# Nanobody edits against a bacterial damage-inducible protein

Target, a bacterial damage-inducible protein or one domain of it: MRSIRYSTKFKKNLELMIRRGKDVETIKVVIAALAEGRMLDRKYKDHALTGNFVGFRDCHIEPDWILIYRIEDEILYLEKTGTHSDLFR

Starting nanobody (VHH): QLQLVETGGGLVKPGGSLRLSCVVSGFTSRFYTLAWVRQAPGKELEWVSSIDSLVGNTYYEDSVKGRFTISTDNAKNTLYLQMSSLKPEDTAVYYCARDDLVDGVFDYWGQGTQVTVSS

Here is the predicted structure of the unmutated complex.
Amino acid sequence: MRSIRYSTKFKKNLELMIRRGKDVETIKVVIAALAEGRMLDRKYKDHALTGNFVGFRDCHIEPDWILIYRIEDEILYLEKTGTHSDLFR
Amino acid sequence: QLQLVETGGGLVKPGGSLRLSCVVSGFTSRFYTLAWVRQAPGKELEWVSSIDSLVGNTYYEDSVKGRFTISTDNAKNTLYLQMSSLKPEDTAVYYCARDDLVDGVFDYWGQGTQVTVSS
């Protein structure tokens, strides 16, 4: 089971999503699965990023709710979360 | 201000059980780890167990796996360490500590509670 690290940006991002009315339990299910090393359900569209973001992964908590993360040395790093507009404008 | 207060230490025979408590008071965010860290006489601090505040995942040092259980009771703002099958090498001062999960450094510590395992 992987240790979890929360970036400062991720913390602010998640608080914003909760303020917008998103259910934190939805992202907790995904984080727990990632920490356990389980494969994510296909619906989360988990995939590696490329270019300047090599080493990072993108998955969709919901169709317009993205989690950006990476895994290194048995540590799960949660880097960013939010809508496509929040993260990729 | 965040404060951590440990209780429940004492003298116990090998093979015995003990439950430590850590009452957490003050303001906390949703992003932290609570941990038990111990120091045996003349030894360095040794991390024992942690629980993540967001997802509730638990983690154990290899020598205590299967013998110790970390848990929380949010209604009482209390962290627990249930210790069973205690051994003389478990003798130590046990500290409750908090890590804010940004840099992996424990930034708040309790005063410690003594656990002595001896015949």

The site spans the target's N-terminal loop (M1, R2), a strand (S3 to Y6) and helical residues including F10, K11, L14, E15, I18, K28 and I31. Numbering is sequential along each chain and follows no antibody scheme.

In the binder's CDR1, R30 and F31 lie against the helix carrying target E15. In CDR2, D52 hydrogen-bonds to target Y6, L54 and V55 meet target K28, and N57 and Y59 cover the target's N-terminus. In CDR3, D100 and L101 reach target K11 and Y6, respectively.

All structures here are computed models, and all binding outcomes are predictions from them, not measurements. Each trial edits the incumbent, the best design so far, and edits carry forward only when they improve on it.

## Trial 1: N57→I

Binder N57, in CDR2, rests against target M1. N57→I is a predicted improvement on the incumbent and carries forward.

I57 keeps target M1 and adds target A32. Both are nonpolar, so a hydrocarbon side chain probably suits them better than an amide. The gain comes even though binder L101 loses its backbone hydrogen bond and packing with target Y6.

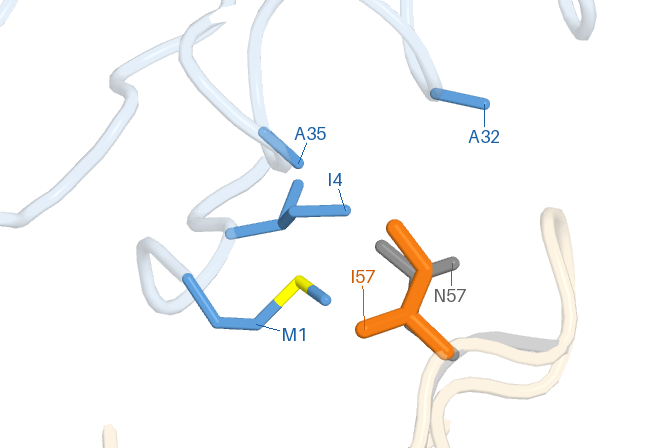
N57→I, with the old side chain in gray, the new one in orange, and target M1, I4, A32 and A35 in blue. Throughout, dashed lines are the polar contacts of just the one model drawn; some don't hold up in repeat predictions, and the text doesn't count them.

## Trial 2: R30→Y

Binder R30, in CDR1, forms a salt bridge with target E15 and lies against E15 and I18. The short version for R30→Y: binding is predicted to be worse than the incumbent's.

Y30 retains only target I18, while binder L101 regains contact with target Y6. A neutral ring can cover the isoleucine but cannot pair with the glutamate's charge, which likely explains the loss.

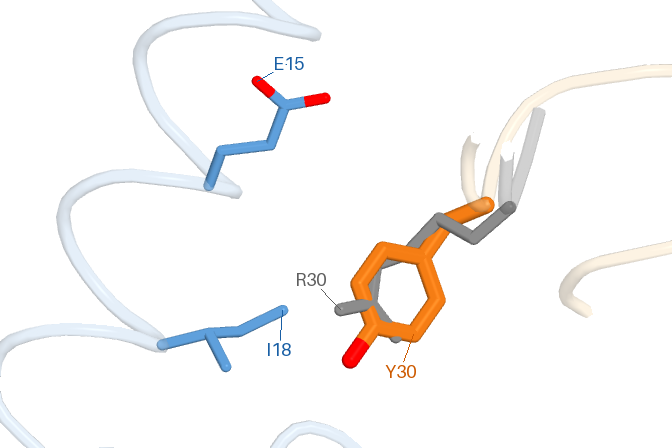
R30→Y beside target E15 and I18.

## Trial 3: R30→T

Threonine replaces the same binder arginine, the partner of target E15 and I18. Following R30→T, the target is expected to be bound far worse than by the incumbent.

The variant has no reliable modeled placement, so its contacts are unknown. A short, uncharged side chain plausibly gives up both the salt bridge and the reach to target I18.

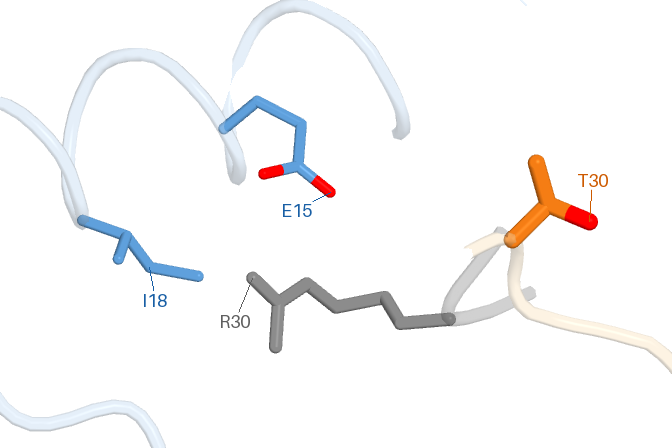
R30→T laid onto the earlier design's pose, with target E15 and I18.

## Trial 4: V102→T + D103→N

In the binder's CDR3, V102 sits against target Y6 and D103 grazes target R5. Carrying V102→T + D103→N, the binder is predicted to bind better than the incumbent, and both edits stay.

T102 hydrogen-bonds to target K11, while N103 makes no lasting contact. Binder L101 recovers its backbone hydrogen bond and packing with target Y6. Threonine offers a hydroxyl in a valine-like shape, and removing the neighboring charge may help the loop settle, but the two contributions cannot be separated.

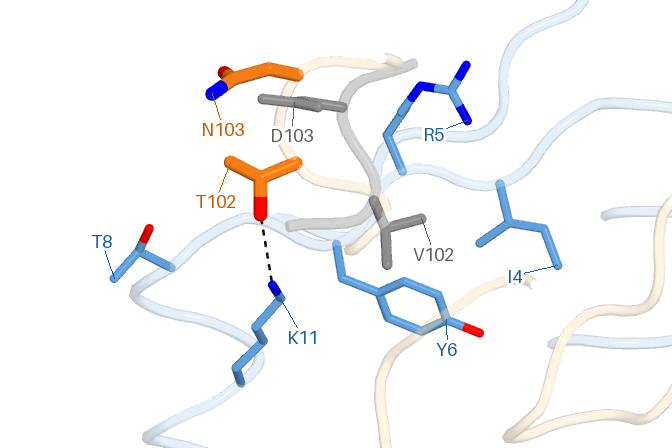
V102→T + D103→N with target I4, R5, Y6, T8 and K11.

## Trial 5: D100→W

Binder D100, in CDR3, hydrogen-bonds through its backbone to target K11. For D100→W, the predicted consequence is that binding worsens sharply against the incumbent.

No dependable complex emerges. The large indole may not fit here, and aspartate's negative charge may also be useful near the target lysine.

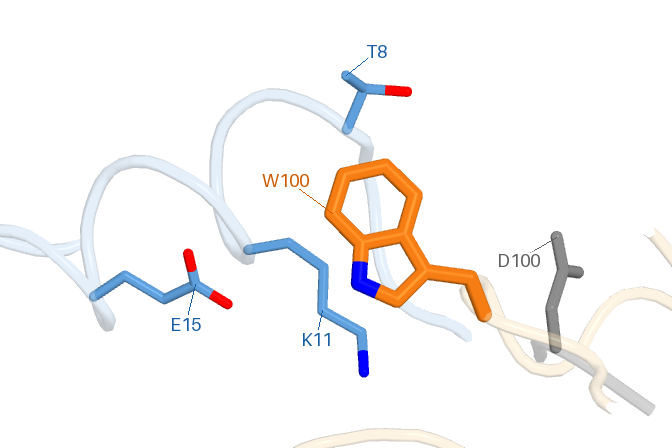
D100→W with target T8, K11 and E15.

## Trial 6: R30→N + L101→Y

Binder R30 pairs with target E15 and touches I18, while binder L101 lies against target Y6 and bonds to it backbone to backbone. R30→N + L101→Y is a large predicted regression from the incumbent.

N30 only brushes target E15. Y101 still contacts target Y6 but lacks the backbone bond, and binder T102 loses its bond to target K11. Polar links fail in both loops, so either edit or both could be responsible.

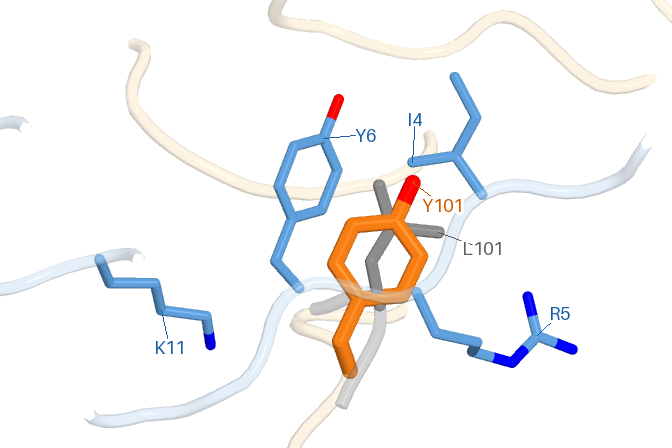
L101→Y with target I4, R5, Y6 and K11.

## Trial 7: G104→Q

Binder G104, in CDR3, has only glancing contact with target R5. In short, G104→Q is expected to bind worse than the incumbent.

Q104 settles against target R5, and binder T102 gains a hydrogen bond to the backbone of target Y6. These added contacts do not explain the decline. The loop may depend on glycine's conformational freedom.

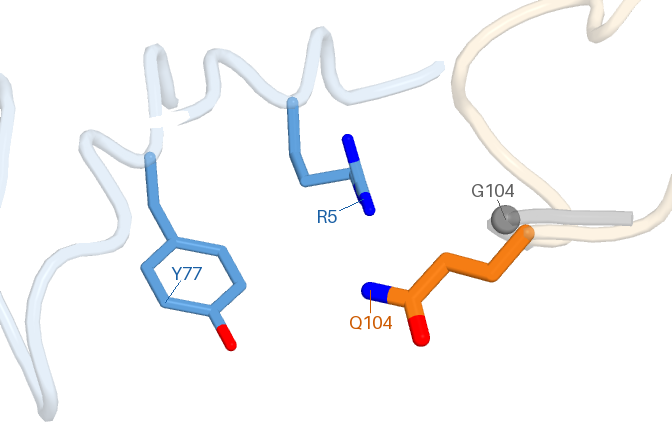
G104→Q with target R5 and Y77.

## Trial 8: R30→I

Isoleucine replaces binder R30, which bridges to target E15 and leans on I18. Following R30→I, the target is predicted to be bound less well than by the incumbent.

I30 scarcely reaches target I18, the salt bridge is gone, and binder D52 no longer packs against target Y6. As with tyrosine, nonpolar surface seems a poor substitute for arginine's length and charge.

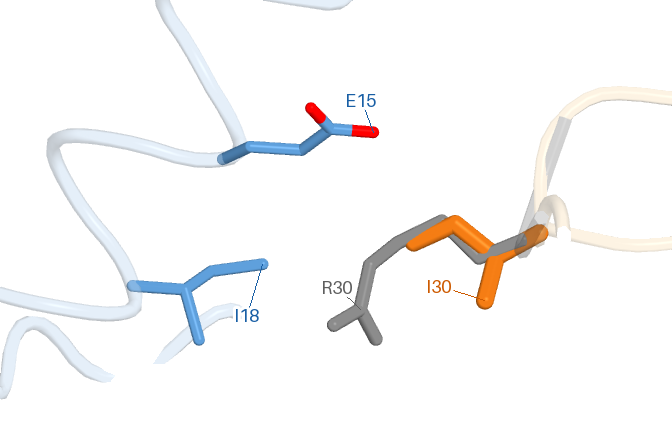
R30→I beside target E15 and I18.

## Trial 9: L101→P

Binder L101 holds target Y6 through packing and a hydrogen bond between their backbones. Carrying L101→P, the binder is impaired in predicted binding relative to the incumbent.

P101 merely skims target R5 and Y6, and binder D100 loses its backbone bond to target K11. Proline lacks an amide hydrogen and restricts the chain, either of which could spoil pairing with the target strand.

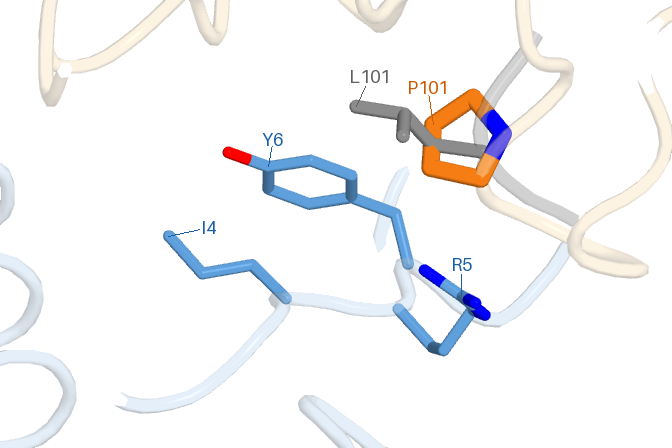
L101→P with target I4, R5 and Y6.

## Trial 10: L101→D

Aspartate replaces binder L101 where it contacts and bonds to target Y6. The computed consequence of L101→D is that binding worsens relative to the incumbent.

D101 makes only faint contact with target K11. Binder D100 and T102 both lose their bonds to that lysine, and T102 now rests on target Y6. A short, charged side chain probably suits the aromatic neighbor poorly and rearranges the loop.

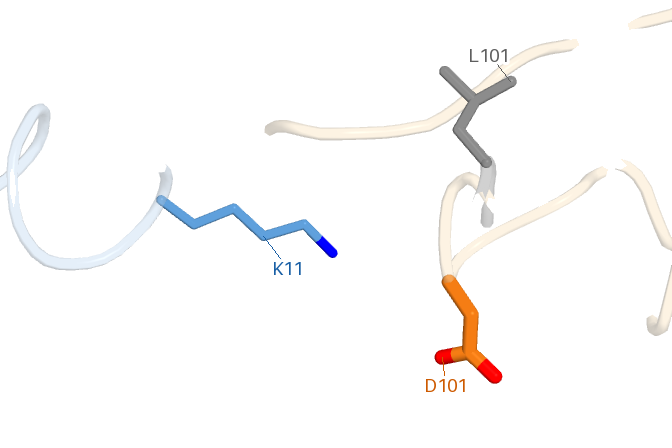
L101→D with target K11, the old binder laid onto the new pose.

## Trial 11: V55→Y

Binder V55, in CDR2, nestles against target K28 and I31. V55→Y is a large predicted step down from the incumbent.

The binder's position is too uncertain to assign contacts. Valine sits against a target helix, where there is probably too little room for a tyrosine ring.

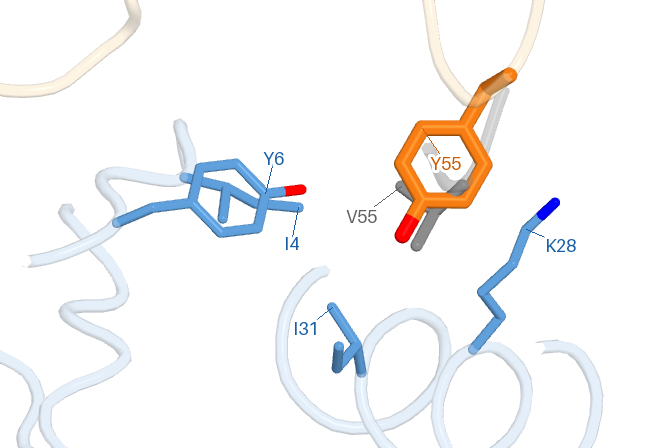
V55→Y with target I4, Y6, K28 and I31.

## Trial 12: L54→Y + D100→W

Binder L54 touches target Y6 and K28, and its backbone bonds to K28; the backbone of binder D100 bonds to target K11. The short version for L54→Y + D100→W: far worse predicted binding than the incumbent's.

The model yields no trustworthy arrangement. D100→W alone already has a large predicted cost, so this pair says little about tyrosine at binder position 54.

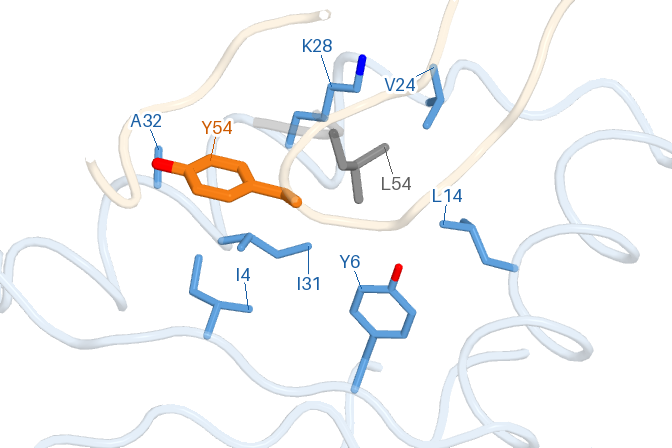
L54→Y among target Y6, L14, V24, K28 and I31.

## Trial 13: R30→K + V55→K

Binder R30 engages target E15 and I18, and binder V55 meets target K28 and I31. Following R30→K + V55→K, the target is expected to be bound much more weakly than by the incumbent.

The variant cannot be placed with confidence. K30 preserves the positive charge, whereas K55 may be repelled by target K28 and sit poorly against nonpolar I31. Neither edit is tried alone, so the cause remains open.

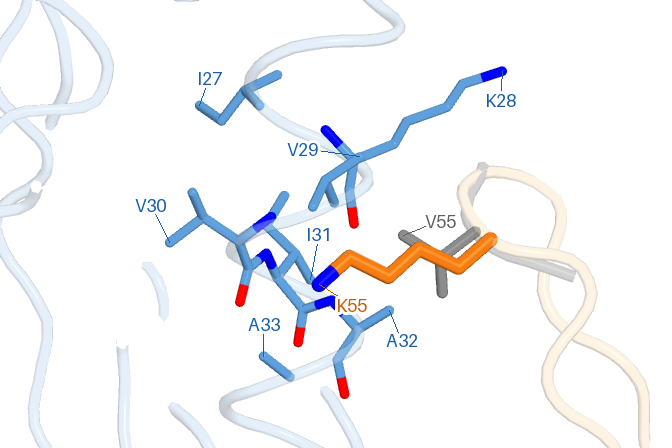
V55→K laid onto the earlier design's pose, with target residues I27 through A33.

## Trial 14: Y59→R

Binder Y59, in CDR2, lies over target M1 and S3 and hydrogen-bonds to the backbone of target R2. With Y59→R, the binder falls below the incumbent in predicted binding.

R59 touches and hydrogen-bonds to target S3 but gives up M1 and R2. The new bond apparently does not repay the loss of ring packing and the backbone link.

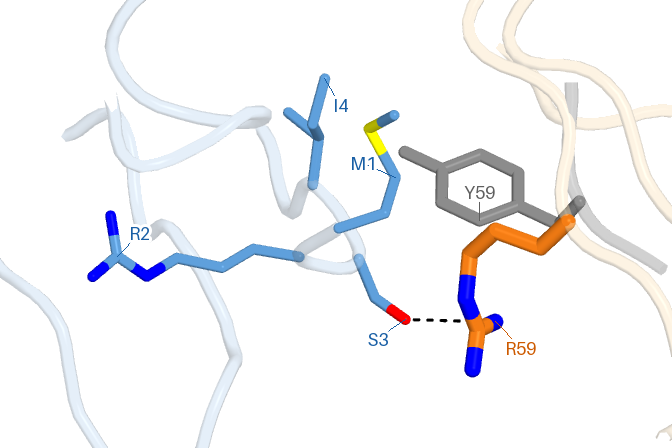
Y59→R with target M1, R2, S3 and I4.

## Trial 15: I57→N + D100→R

Binder I57 contacts target M1 and A32, and binder D100 makes its backbone bond to target K11. The predicted consequence of I57→N + D100→R is a steep fall in binding from the incumbent.

No credible binding geometry results. The first edit undoes the change from trial 1, and the second may set a positive charge against target K11. Their shares of the loss are unknown.

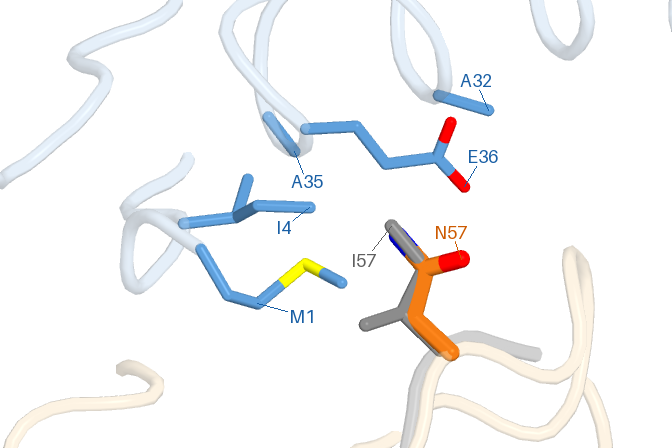
I57→N laid onto the earlier design's pose, with target M1, I4, A32, A35 and E36.

## Trial 16: F31→V

Binder F31, in CDR1, fits among target Y6, F10, K11, L14 and E15. F31→V is a major predicted regression from the incumbent.

V31 reaches only target Y6 and K11. Binder L54 picks up target L14, but I57 loses target A32, Y59 loses target M1, and L101 loses its backbone bond to target Y6. The phenyl ring likely fills the space between strand and helix and helps seat the other loops.

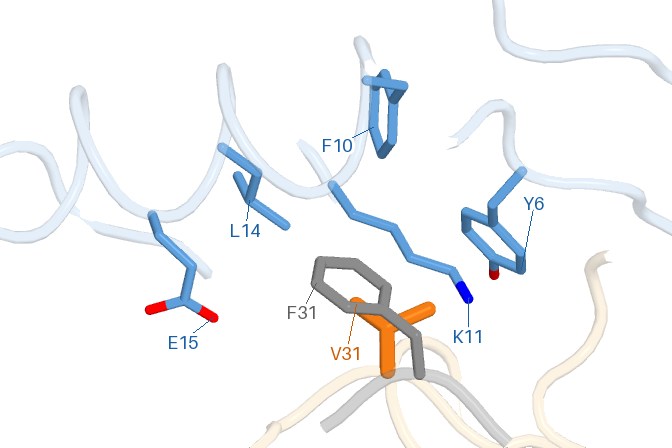
F31→V among target Y6, F10, K11, L14 and E15.

## Trial 17: L54→I

Binder L54, in CDR2, presses against target Y6 and K28 and bonds to K28 through its own backbone. In brief, L54→I is predicted to bind far worse than the incumbent.

I54 keeps the hydrogen bond and target Y6, losing only the packing against target K28. That hardly explains so large a drop. Isoleucine branches closer to the backbone than leucine, so shape may matter here as much as hydrophobicity.

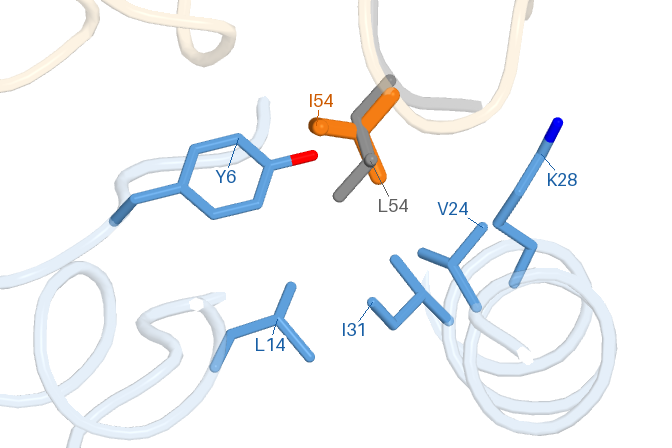
L54→I with target Y6, L14, V24, K28 and I31.

## Trial 18: I57→W

Binder I57 occupies the nonpolar patch formed by target M1 and A32. Following I57→W, the target is expected to be bound far less well than by the incumbent.

The modeled orientation is too doubtful to interpret. Since isoleucine outperforms asparagine here, the patch appears to favor a nonpolar side chain of moderate size, and tryptophan probably overfills it.

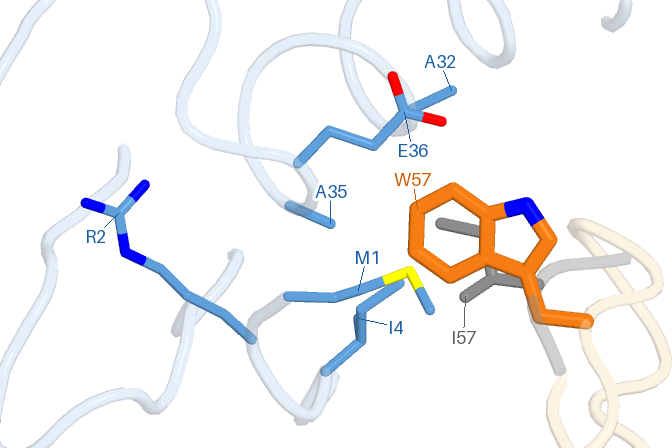
I57→W with target M1, R2, I4, A32, A35 and E36.

## Trial 19: L101→Q

Binder L101 lies along target Y6, their backbones joined by a hydrogen bond. Carrying L101→Q, the binder improves on the incumbent in predicted binding, and the edit is kept.

Q101 preserves both interactions and adds a hydrogen bond to the backbone of target I4, although binder D52 loses its packing against target Y6. Glutamine's methylenes probably stand in for leucine while its neutral amide reaches along the strand, a combination that proline and aspartate cannot offer.

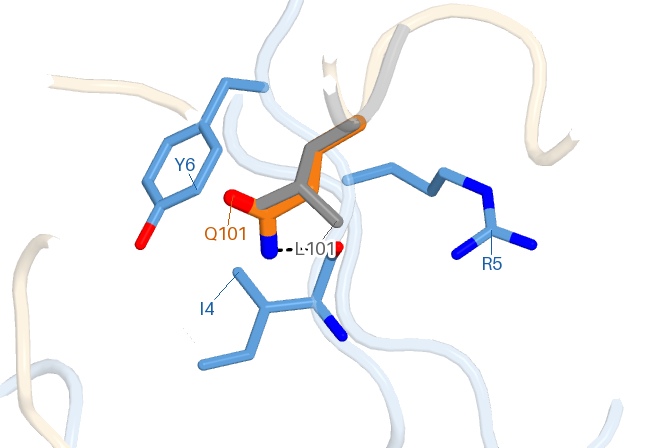
L101→Q with target I4, R5 and Y6.

## N57→I + L101→Q + V102→T + D103→N

The best design overall: QLQLVETGGGLVKPGGSLRLSCVVSGFTSRFYTLAWVRQAPGKELEWVSSIDSLVGITYYEDSVKGRFTISTDNAKNTLYLQMSSLKPEDTAVYYCARDDQTNGVFDYWGQGTQVTVSS

It is predicted to bind far better than the start, and its modeled interface is moderately confident. In this complex, binder T102 hydrogen-bonds to both target K11 and the backbone of target Y6, and binder D52 retains its hydrogen bond to target Y6.

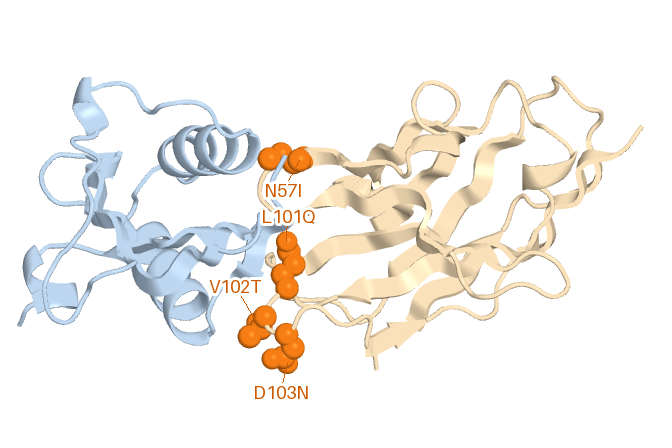
The whole final complex, with the target pale blue, the binder pale orange, and side chains that differ from the start as orange spheres.

## What this target wants from a binder

In CDR1, the predictions favor arginine at binder position 30, long enough to touch target I18 while pairing with E15. At position 31 they favor phenylalanine, whose ring spans target Y6 and the adjacent helix.

In CDR2, they favor closely fitted aliphatic side chains: L54 against target Y6 and K28, V55 against target K28 and I31, and I57 against target M1 and A32. Binder Y59 supplies a ring and a hydrogen bond at the target's N-terminus. Binder D52 bonds to target Y6 but is never varied.

In CDR3, they favor keeping D100 and G104, with Q101 bonding to the target strand's backbone. T102 and N103 are supported only as a pair.

The predictions argue against uncharged replacements at binder position 30, a small side chain at 31, isoleucine at 54, large aromatics at 55, 57 or 100, arginine at 59, and proline or aspartate at 101. Added contacts or conservative chemistry alone do not ensure better predicted binding, as G104→Q and L54→I show.